# An antibody Fv against a helix-turn-helix regulator

The surface this antibody covers is a patch of short helices and adjoining loops, rich in polar and positively charged side chains. It belongs to a helix-turn-helix transcriptional regulator from Burkholderiales, and the sequence here may be just one domain of that protein. All structures and binding effects below are computed, and none are measured.

Target: MAGQPREALIKRQQLQELTQLGNTSIYDKLNPKSSYYDPSFPQRIYLSSRAVRWRLGDVLDWIESRPRLRDAVKGGVVQ

Starting Fv: VH: QVQLVQSGAEVKKPGASVKVSCETSGYTFTDYDLSWVRQAPGHGLEWMGWIDPEDGDTNYAQKLQGRVTMTTDTSTSTAYMELRSLRSDDTAVYYCARLMDILGVPEYWGQGTLVTVSS VL: DIQMTQSPSSVSASVGDRVTITCRASQGVGRDLAWFQHKPGKAPKLLIYAADKLQSGVPSRFSGSGSGTDFTLTISSLQPEDFATYYCQQVYSDSYTFGQGTRLEIK

This is the structural model for those sequences.
């Protein structure tokens, strides 16, 4: 993370490391049909029909925007 | 239709190497990670590692680190698993499997390749 | 590595019975848990992914539940073709470990 530019395209494994989210949680946050859908979650960038990456800067911005303790009382616990 | 077809059975002596192939069809080879899984007789399934054919990135099970190499050939849509310094407890059926995108779950499997290691 | 422990190690049951197999992870894996059926001489077959999602083509008598460390596979009405060994697998961490398996025998 340190030394990577915000424009870097990262794979799911690094996304998981940065966010502490499991694979199913990431999948559901991206799925509009899921009750766990999160439209604020960083969007996928396709290098091909299925080669998926995330822009590091978008992930870091999403992490920064997470509710803090006082705000989390309204939103519940993020898994 | 997604298919994974593996190379035939092998008989090896201890100390030798084996290279199992997994030829894929019915999808874009570089779009999905491939995993290798083995099962020794009388034992359960054991995860060996995965490879990303897009860039050759790999992740190996800790107990196999240093003895296993996974590679791909995009021109033939084929993955390879090489296991070196074979021991009798490497006798197993070896499977390749294609992983679901994002979820990482092995969805489509090869038919398996028996590798027998005996003196 | 995350250790996956299945229970029971084997079970013998009759056609029509309800069968429950459990899987416990040594640390939390969220919902990143899959169940497989494995018959001698055949490749493993995916039954359930993401803890509770039924794979296409798998009969609805199979279901999964759980999250975190405790997971369950249920066969609601056992059929003769369900004789097999069943494995759980976590796909949360890089090592993607399997449980040791549960052998299901049909009387």
């Amino acid at each position: 993370m340190a030394g990577q530019p915000r424009e870097a395209l990262i794979k799911r494994q690094q996304l998981q490391e940065l966010t502490q989210l499991g694979n199913t949680s990431i999948y559901d946050k991206l799925n509009p049909k899921s009750s766990y859908y999160d439209p604020s979650f960083p969007q996928r960038i396709y290098l091909s029909s299925r080669a998926v990456r995330w822009r590091l800067g978008d992930v870091l911005d999403w992490i920064e925007s997470r509710p803090r303790l006082r705000d989390a009382v309204k939103g519940g616990v993020v898994q | 239709q997604v298919q994974l077809v593996q190379s035939g059975a092998e008989v090896k002596k201890p100390g030798a190497s084996v290279k199992v192939s997994c030829e894929t069809s019915g999808y874009t080879f570089t779009d999905y990670d491939l995993s290798w899984v083995r099962q020794a007789p009388g034992h359960g399934l054991e995860w060996m590692g995965w490879i990303d054919p897009e860039d050759g990135d790999t992740n190996y099970a800790q107990k196999l680190q240093g003895r296993v190499t996974m590679t791909t050939d995009t021109s033939t849509s084929t993955a390879y698993m090489e296991l070196r310094s074979l021991r009798s407890d490497d006798t197993a059926v070896y499977y390749c499997a294609r992983l679901m995108d994002i979820l990482g779950v092995p969805e489509y499997w090869g038919q398996g390749t028996l590798v027998t290691v005996s003196s | 590595d995350i250790q996956m422990t299945q229970s029971p190690s084997s079970v013998s049951a009759s056609v029509g019975d309800r069968v429950t197999i459990t899987c416990r992870a040594s640390q939390g894996v969220g919902r990143d848990l899959a169940w497989f059926q494995h018959k001698p001489g055949k490749a493993p077959k995916l039954l359930i992914y993401a803890a509770d999602k039924l794979q296409s083509g798998v009969p609805s008598r199979f279901s999964g539940s759980g999250s975190g460390t405790d997971f369950t596979l249920t066969i609601s009405s056992l059929q003769p073709e369900d004789f097999a060994t069943y494995y759980c697998q976590q796909v949360y961490s890089d090592s993607y470990t399997f449980g040791q398996g549960t052998r299901l025998e049909i009387k």

Numbering runs sequentially along each chain, without an antibody numbering scheme. At the start, the light chain meets the target around G22 to D28, heavy CDR-H3 reaches into the same region, CDR-H2 faces target K11, and CDR-H1 lies by target S48 to R50. Each variant makes one replacement in the running best, initially the starting Fv.

## Light R31->P

Light R31, in CDR-L1, rests against target T24, shares a backbone hydrogen bond with it, and forms a salt bridge with target D28. The R31->P variant's predicted affinity for the target decreases sharply.

The variant cannot be placed reliably on the target, so its contacts are unknown. Proline has neither a charge nor a backbone NH, and it constrains the loop. Any of these changes could be responsible.

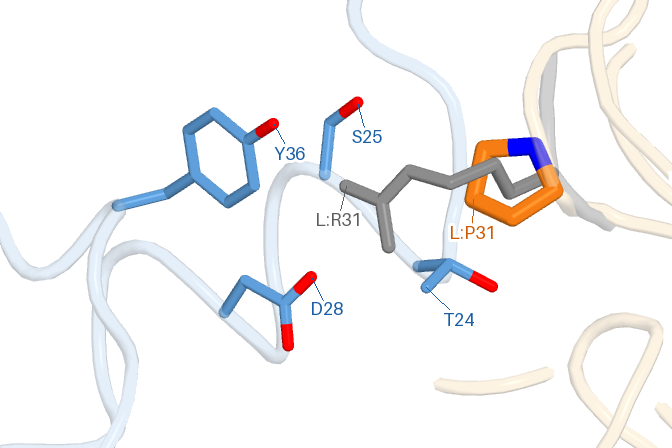
Light R31->P near target T24, S25, D28 and Y36, with the old side chain in gray, the new one in orange and target residues in blue. Each close-up shows one of several predicted models, with close polar atoms joined by dashes; some don't hold up in repeat predictions, and the text doesn't count them.

## Light D32->E

Light D32, next along the loop, sits against target G22 and N23. It hydrogen bonds to the backbone of N23 and T24, and to the T24 side chain. Carrying D32->E, the modelled complex appears far less stable than the running best.

No trustworthy binding geometry emerges. Glutamate keeps the charge but adds a methylene, which probably pushes the carboxylate out of register. Backbone partners have little freedom to follow a side chain that moves.

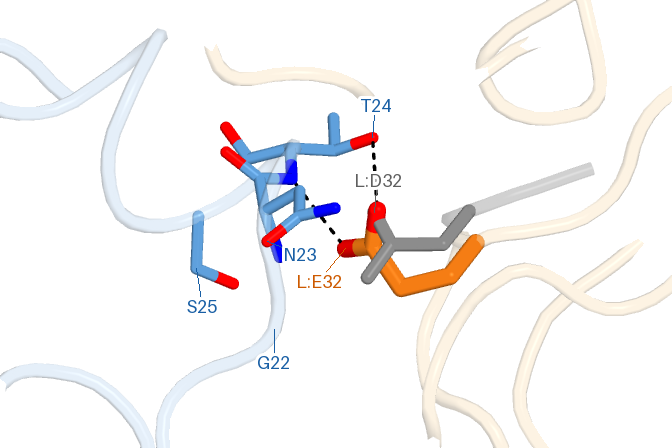
Light D32->E beside target G22, N23, T24 and S25.

## Heavy D57->N

Heavy D57, in CDR-H2, forms a salt bridge with target K11, as do heavy D52 and D55. Judged against the running best, D57->N confers diminished predicted binding.

The asparagine finds no lasting partner, and the hydrogen bond from light Y96 to target R12 also disappears. Since the amide nearly preserves the shape of aspartate, the missing charge is the likely cause, even with other acids close by.

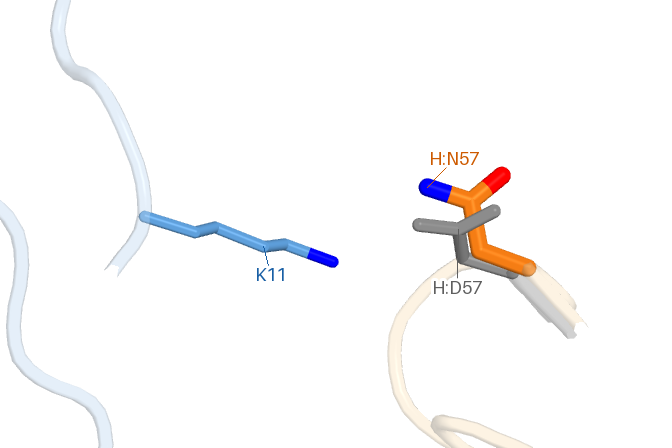
Heavy D57->N with target K11.

## Heavy D52->T

Heavy D52 belongs to the same acidic cluster and also pairs with target K11. The modelled interface after D52->T is plausibly less stable.

Threonine does not hold on to the target. Light D94 gains a hydrogen bond to target Q13, but heavy W50 loses its contact with Q13, and heavy I102 loses both its contact and its backbone hydrogen bond with target R12. The salt bridge may therefore help seat the neighbouring loops as well as attract the lysine.

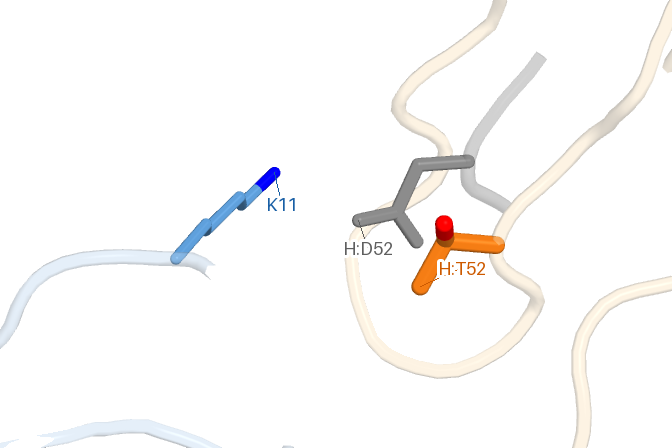
Heavy D52->T with target K11.

## Light R31->S

This replacement returns to light R31, the arginine that contacts target T24 and pairs with target D28. The predicted outcome of R31->S is a strongly destabilized complex.

The model settles on no dependable arrangement. Serine keeps the backbone NH and leaves the loop flexible, so proline's peculiarities are not needed to explain a loss here. Both replacements remove the long, positive side chain, which suggests that its reach to D28 and its cover over T24 matter.

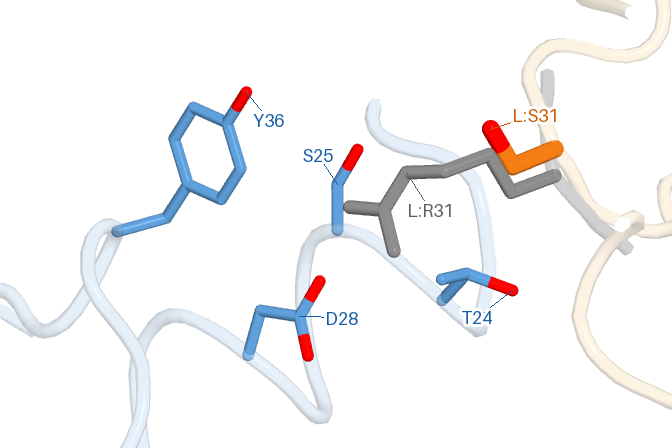
Light R31->S near target T24, S25, D28 and Y36.

## Heavy I102->V

Heavy I102, in CDR-H3, nestles against target R12, I26 and Y27 and shares a backbone hydrogen bond with R12. The I102->V variant's computed affinity for the target decreases.

Its position on the target is uncertain, so we can only reason from chemistry. Valine is also hydrophobic and beta-branched, but one carbon smaller. It may fall short of the nonpolar surface that isoleucine reaches.

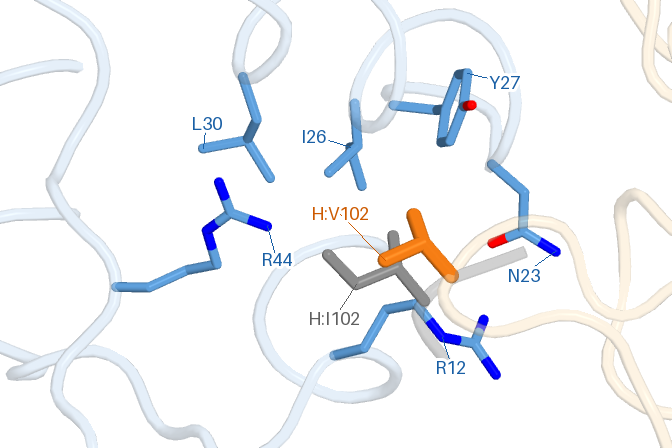
Heavy I102->V among target R12, N23, I26, Y27, L30 and R44.

## Heavy L103->Y

Heavy L103, also in CDR-H3, lies against target T24 and Y27. With L103->Y, the predicted complex appears much less stable than the running best.

The prediction offers no credible view of the new contacts. A ring might seem a natural partner for target Y27, but tyrosine is longer, flatter and more polar than leucine, and it probably fits this space poorly.

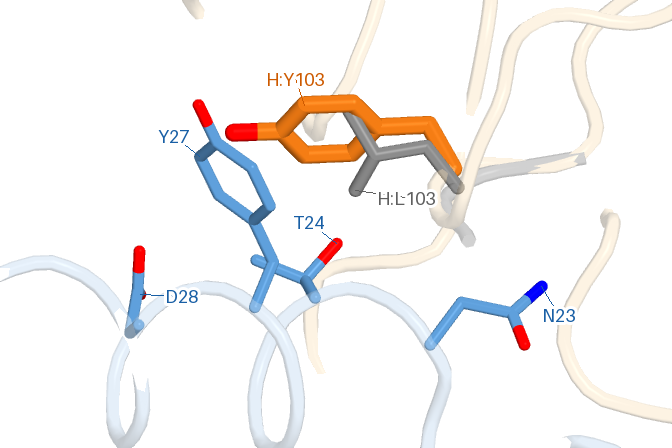
Heavy L103->Y near target N23, T24, Y27 and D28.

## Heavy T30->D

Heavy T30, in CDR-H1, has no persistent contact with the target. Relative to the running best, T30->D confers improved predicted binding.

The aspartate lies against target R50 and forms a salt bridge with it. The gain likely comes from placing a complementary charge where no existing contact has to be given up. This variant becomes the running best, and heavy D30 is carried forward.

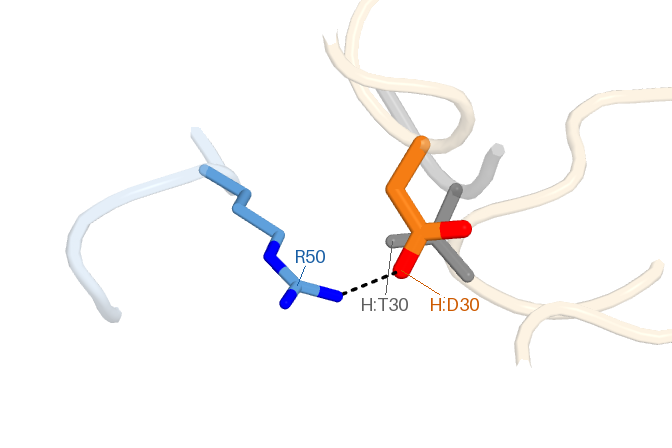
Heavy T30->D with target R50.

## Heavy D101->L

In the new running best, heavy D101 of CDR-H3 forms a salt bridge with target R44. After D101->L, the computed interface is plausibly less stable.

The leucine touches target R50 instead, and heavy D31 gains a hydrogen bond to target S49. Meanwhile heavy I102 loses contact with R44, and heavy D55 loses a salt bridge with target R53. The new contacts apparently do not repay the lost charge pairs on this basic face.

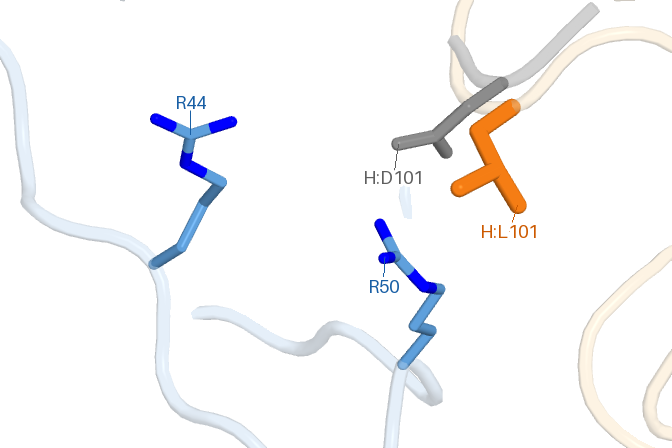
Heavy D101->L with target R44 and R50.

## Light D32->N

Light D32 is the aspartate that lies against target G22 and N23 and hydrogen bonds to N23 and T24. The computed outcome of D32->N is a severe destabilization of the complex.

No reliable bound structure results. Asparagine keeps the length but loses the charge, exchanging an acceptor oxygen for a donor group. Glutamate keeps the charge and also fares badly, so the site seems to need both the short reach and the carboxylate.

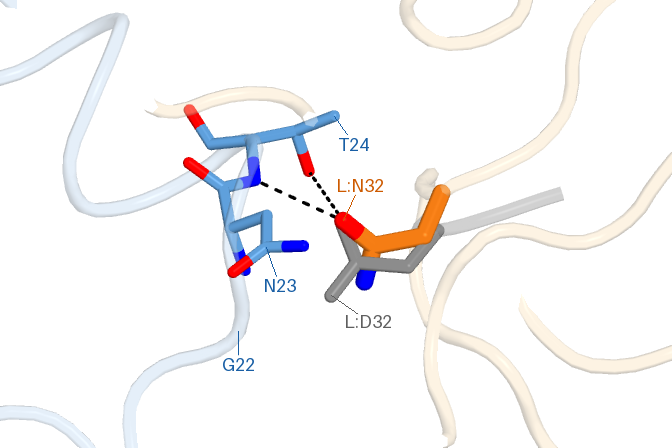
Light D32->N beside target G22, N23 and T24.

## Heavy L103->T

Here threonine takes the place of heavy L103, the leucine against target T24 and Y27. The L103->T variant's expected affinity for the target drops steeply.

The model cannot say where this Fv sits. Threonine is shorter and polar, and probably leaves the nonpolar contact unfilled. Set beside tyrosine, it suggests that excess bulk is not the only way to spoil this position.

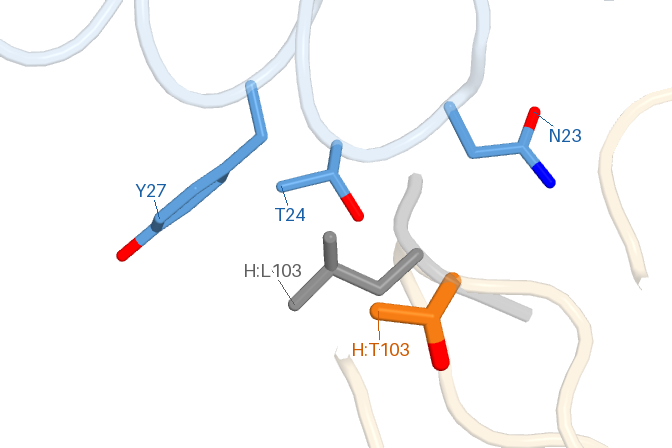
Heavy L103->T near target N23, T24 and Y27.

## Heavy L103->F

Phenylalanine now replaces the same heavy L103, which contacts target T24 and Y27. Carrying L103->F, the complex is predicted to be far less stable than the running best.

The binding geometry is again unresolved. Phenylalanine lacks tyrosine's hydroxyl, so polarity alone cannot account for the results here. The simplest reading of all three replacements is that the site favors leucine's size and branched shape.

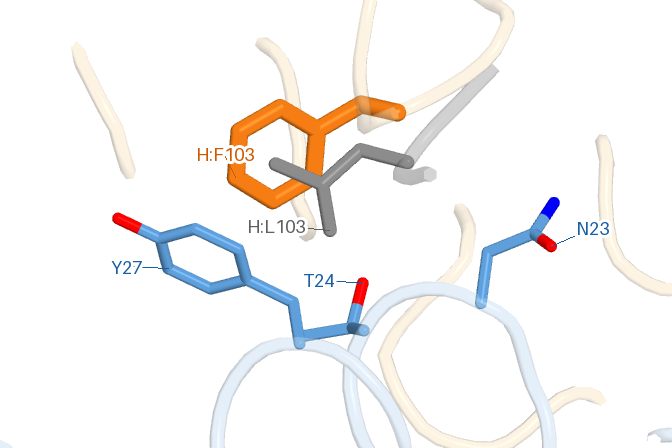
Heavy L103->F near target N23, T24 and Y27.

## Heavy E54->L

In the running best, heavy E54 of CDR-H2 touches target A51 and forms a salt bridge with target R53. Judged against that design, E54->L confers essentially no change in predicted binding.

The leucine settles against target L47, while heavy D52 picks up a salt bridge with R53. A new hydrophobic contact and a neighbouring acid plausibly offset the lost glutamate. With no clear gain, the running best keeps E54.

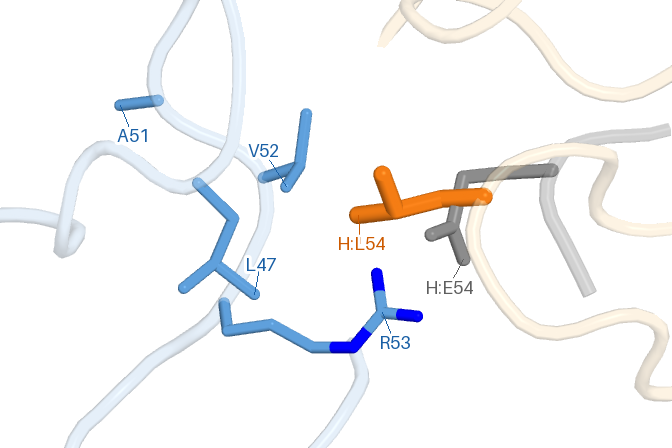
Heavy E54->L near target L47, A51, V52 and R53.

## Heavy I102->T

Heavy I102 now lies against target I26, Y27 and R44, with its backbone hydrogen bond to target R12. The predicted interface after I102->T is plausibly far less stable.

No firm placement is found. Threonine is shortened like valine and also brings a hydroxyl to a largely nonpolar contact. That could explain the heavier penalty, although the two replacements are made in slightly different backgrounds.

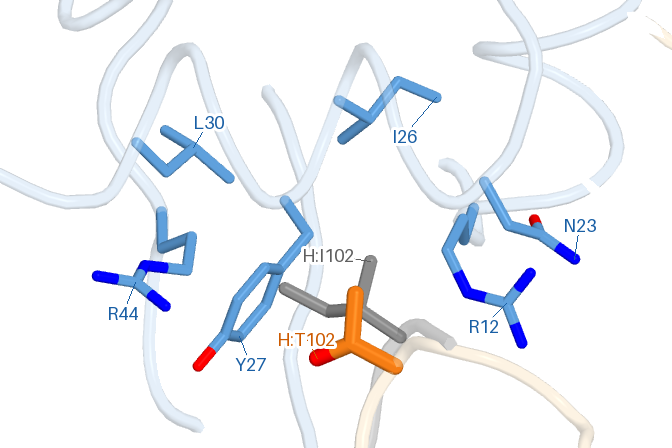
Heavy I102->T among target R12, N23, I26, Y27, L30 and R44.

## Heavy G104->Q

Heavy G104, in CDR-H3, has no side chain and makes no sustained contact with the target. The modelled outcome of G104->Q is a more stable complex.

The glutamine rests against target R12. It probably fills unused space, and its neutral amide can lie beside an arginine without charge repulsion. Replacing glycine may also steady the loop. This variant becomes the running best.

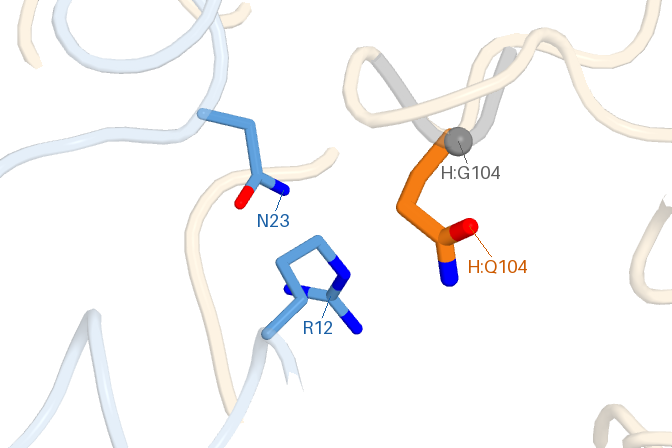
Heavy G104->Q near target R12 and N23.

## The resulting design

The best design overall carries heavy T30->D + G104->Q. It is predicted to bind far better than the starting Fv, and its interface is modelled with confidence.

Final Fv: VH: QVQLVQSGAEVKKPGASVKVSCETSGYTFDDYDLSWVRQAPGHGLEWMGWIDPEDGDTNYAQKLQGRVTMTTDTSTSTAYMELRSLRSDDTAVYYCARLMDILQVPEYWGQGTLVTVSS VL: DIQMTQSPSSVSASVGDRVTITCRASQGVGRDLAWFQHKPGKAPKLLIYAADKLQSGVPSRFSGSGSGTDFTLTISSLQPEDFATYYCQQVYSDSYTFGQGTRLEIK

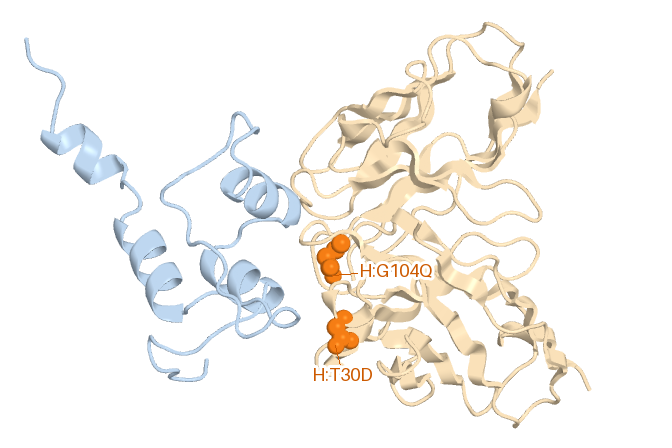
The whole final complex, with the target in pale blue, the binder in pale orange and the side chains that differ from the start as orange spheres.

## What this target wants from a binder

The predictions favor a close fit to the target stretch from G22 to D28. Light D32 supplies a short carboxylate for N23 and T24, and light R31 a long, positive side chain for D28. Heavy I102 and L103 supply branched aliphatic surfaces against target T24, I26 and Y27. Avoid shorter or polar side chains at these two heavy positions, rings at heavy 103, and even conservative changes at light 32.

Around that core, the predictions favor acids facing the target's basic residues: heavy D52 and D57 for K11, heavy D101 for R44, and heavy D30 for R50. Avoid neutralizing these positions. Heavy 54 is more tolerant, accepting leucine about as well as glutamate.

Both predicted gains come from positions that start without a steady contact: an acid at heavy 30 beside target R50, and a glutamine at heavy 104 beside target R12. The predictions thus favor keeping the fitted core and adding complementary side chains at its edges.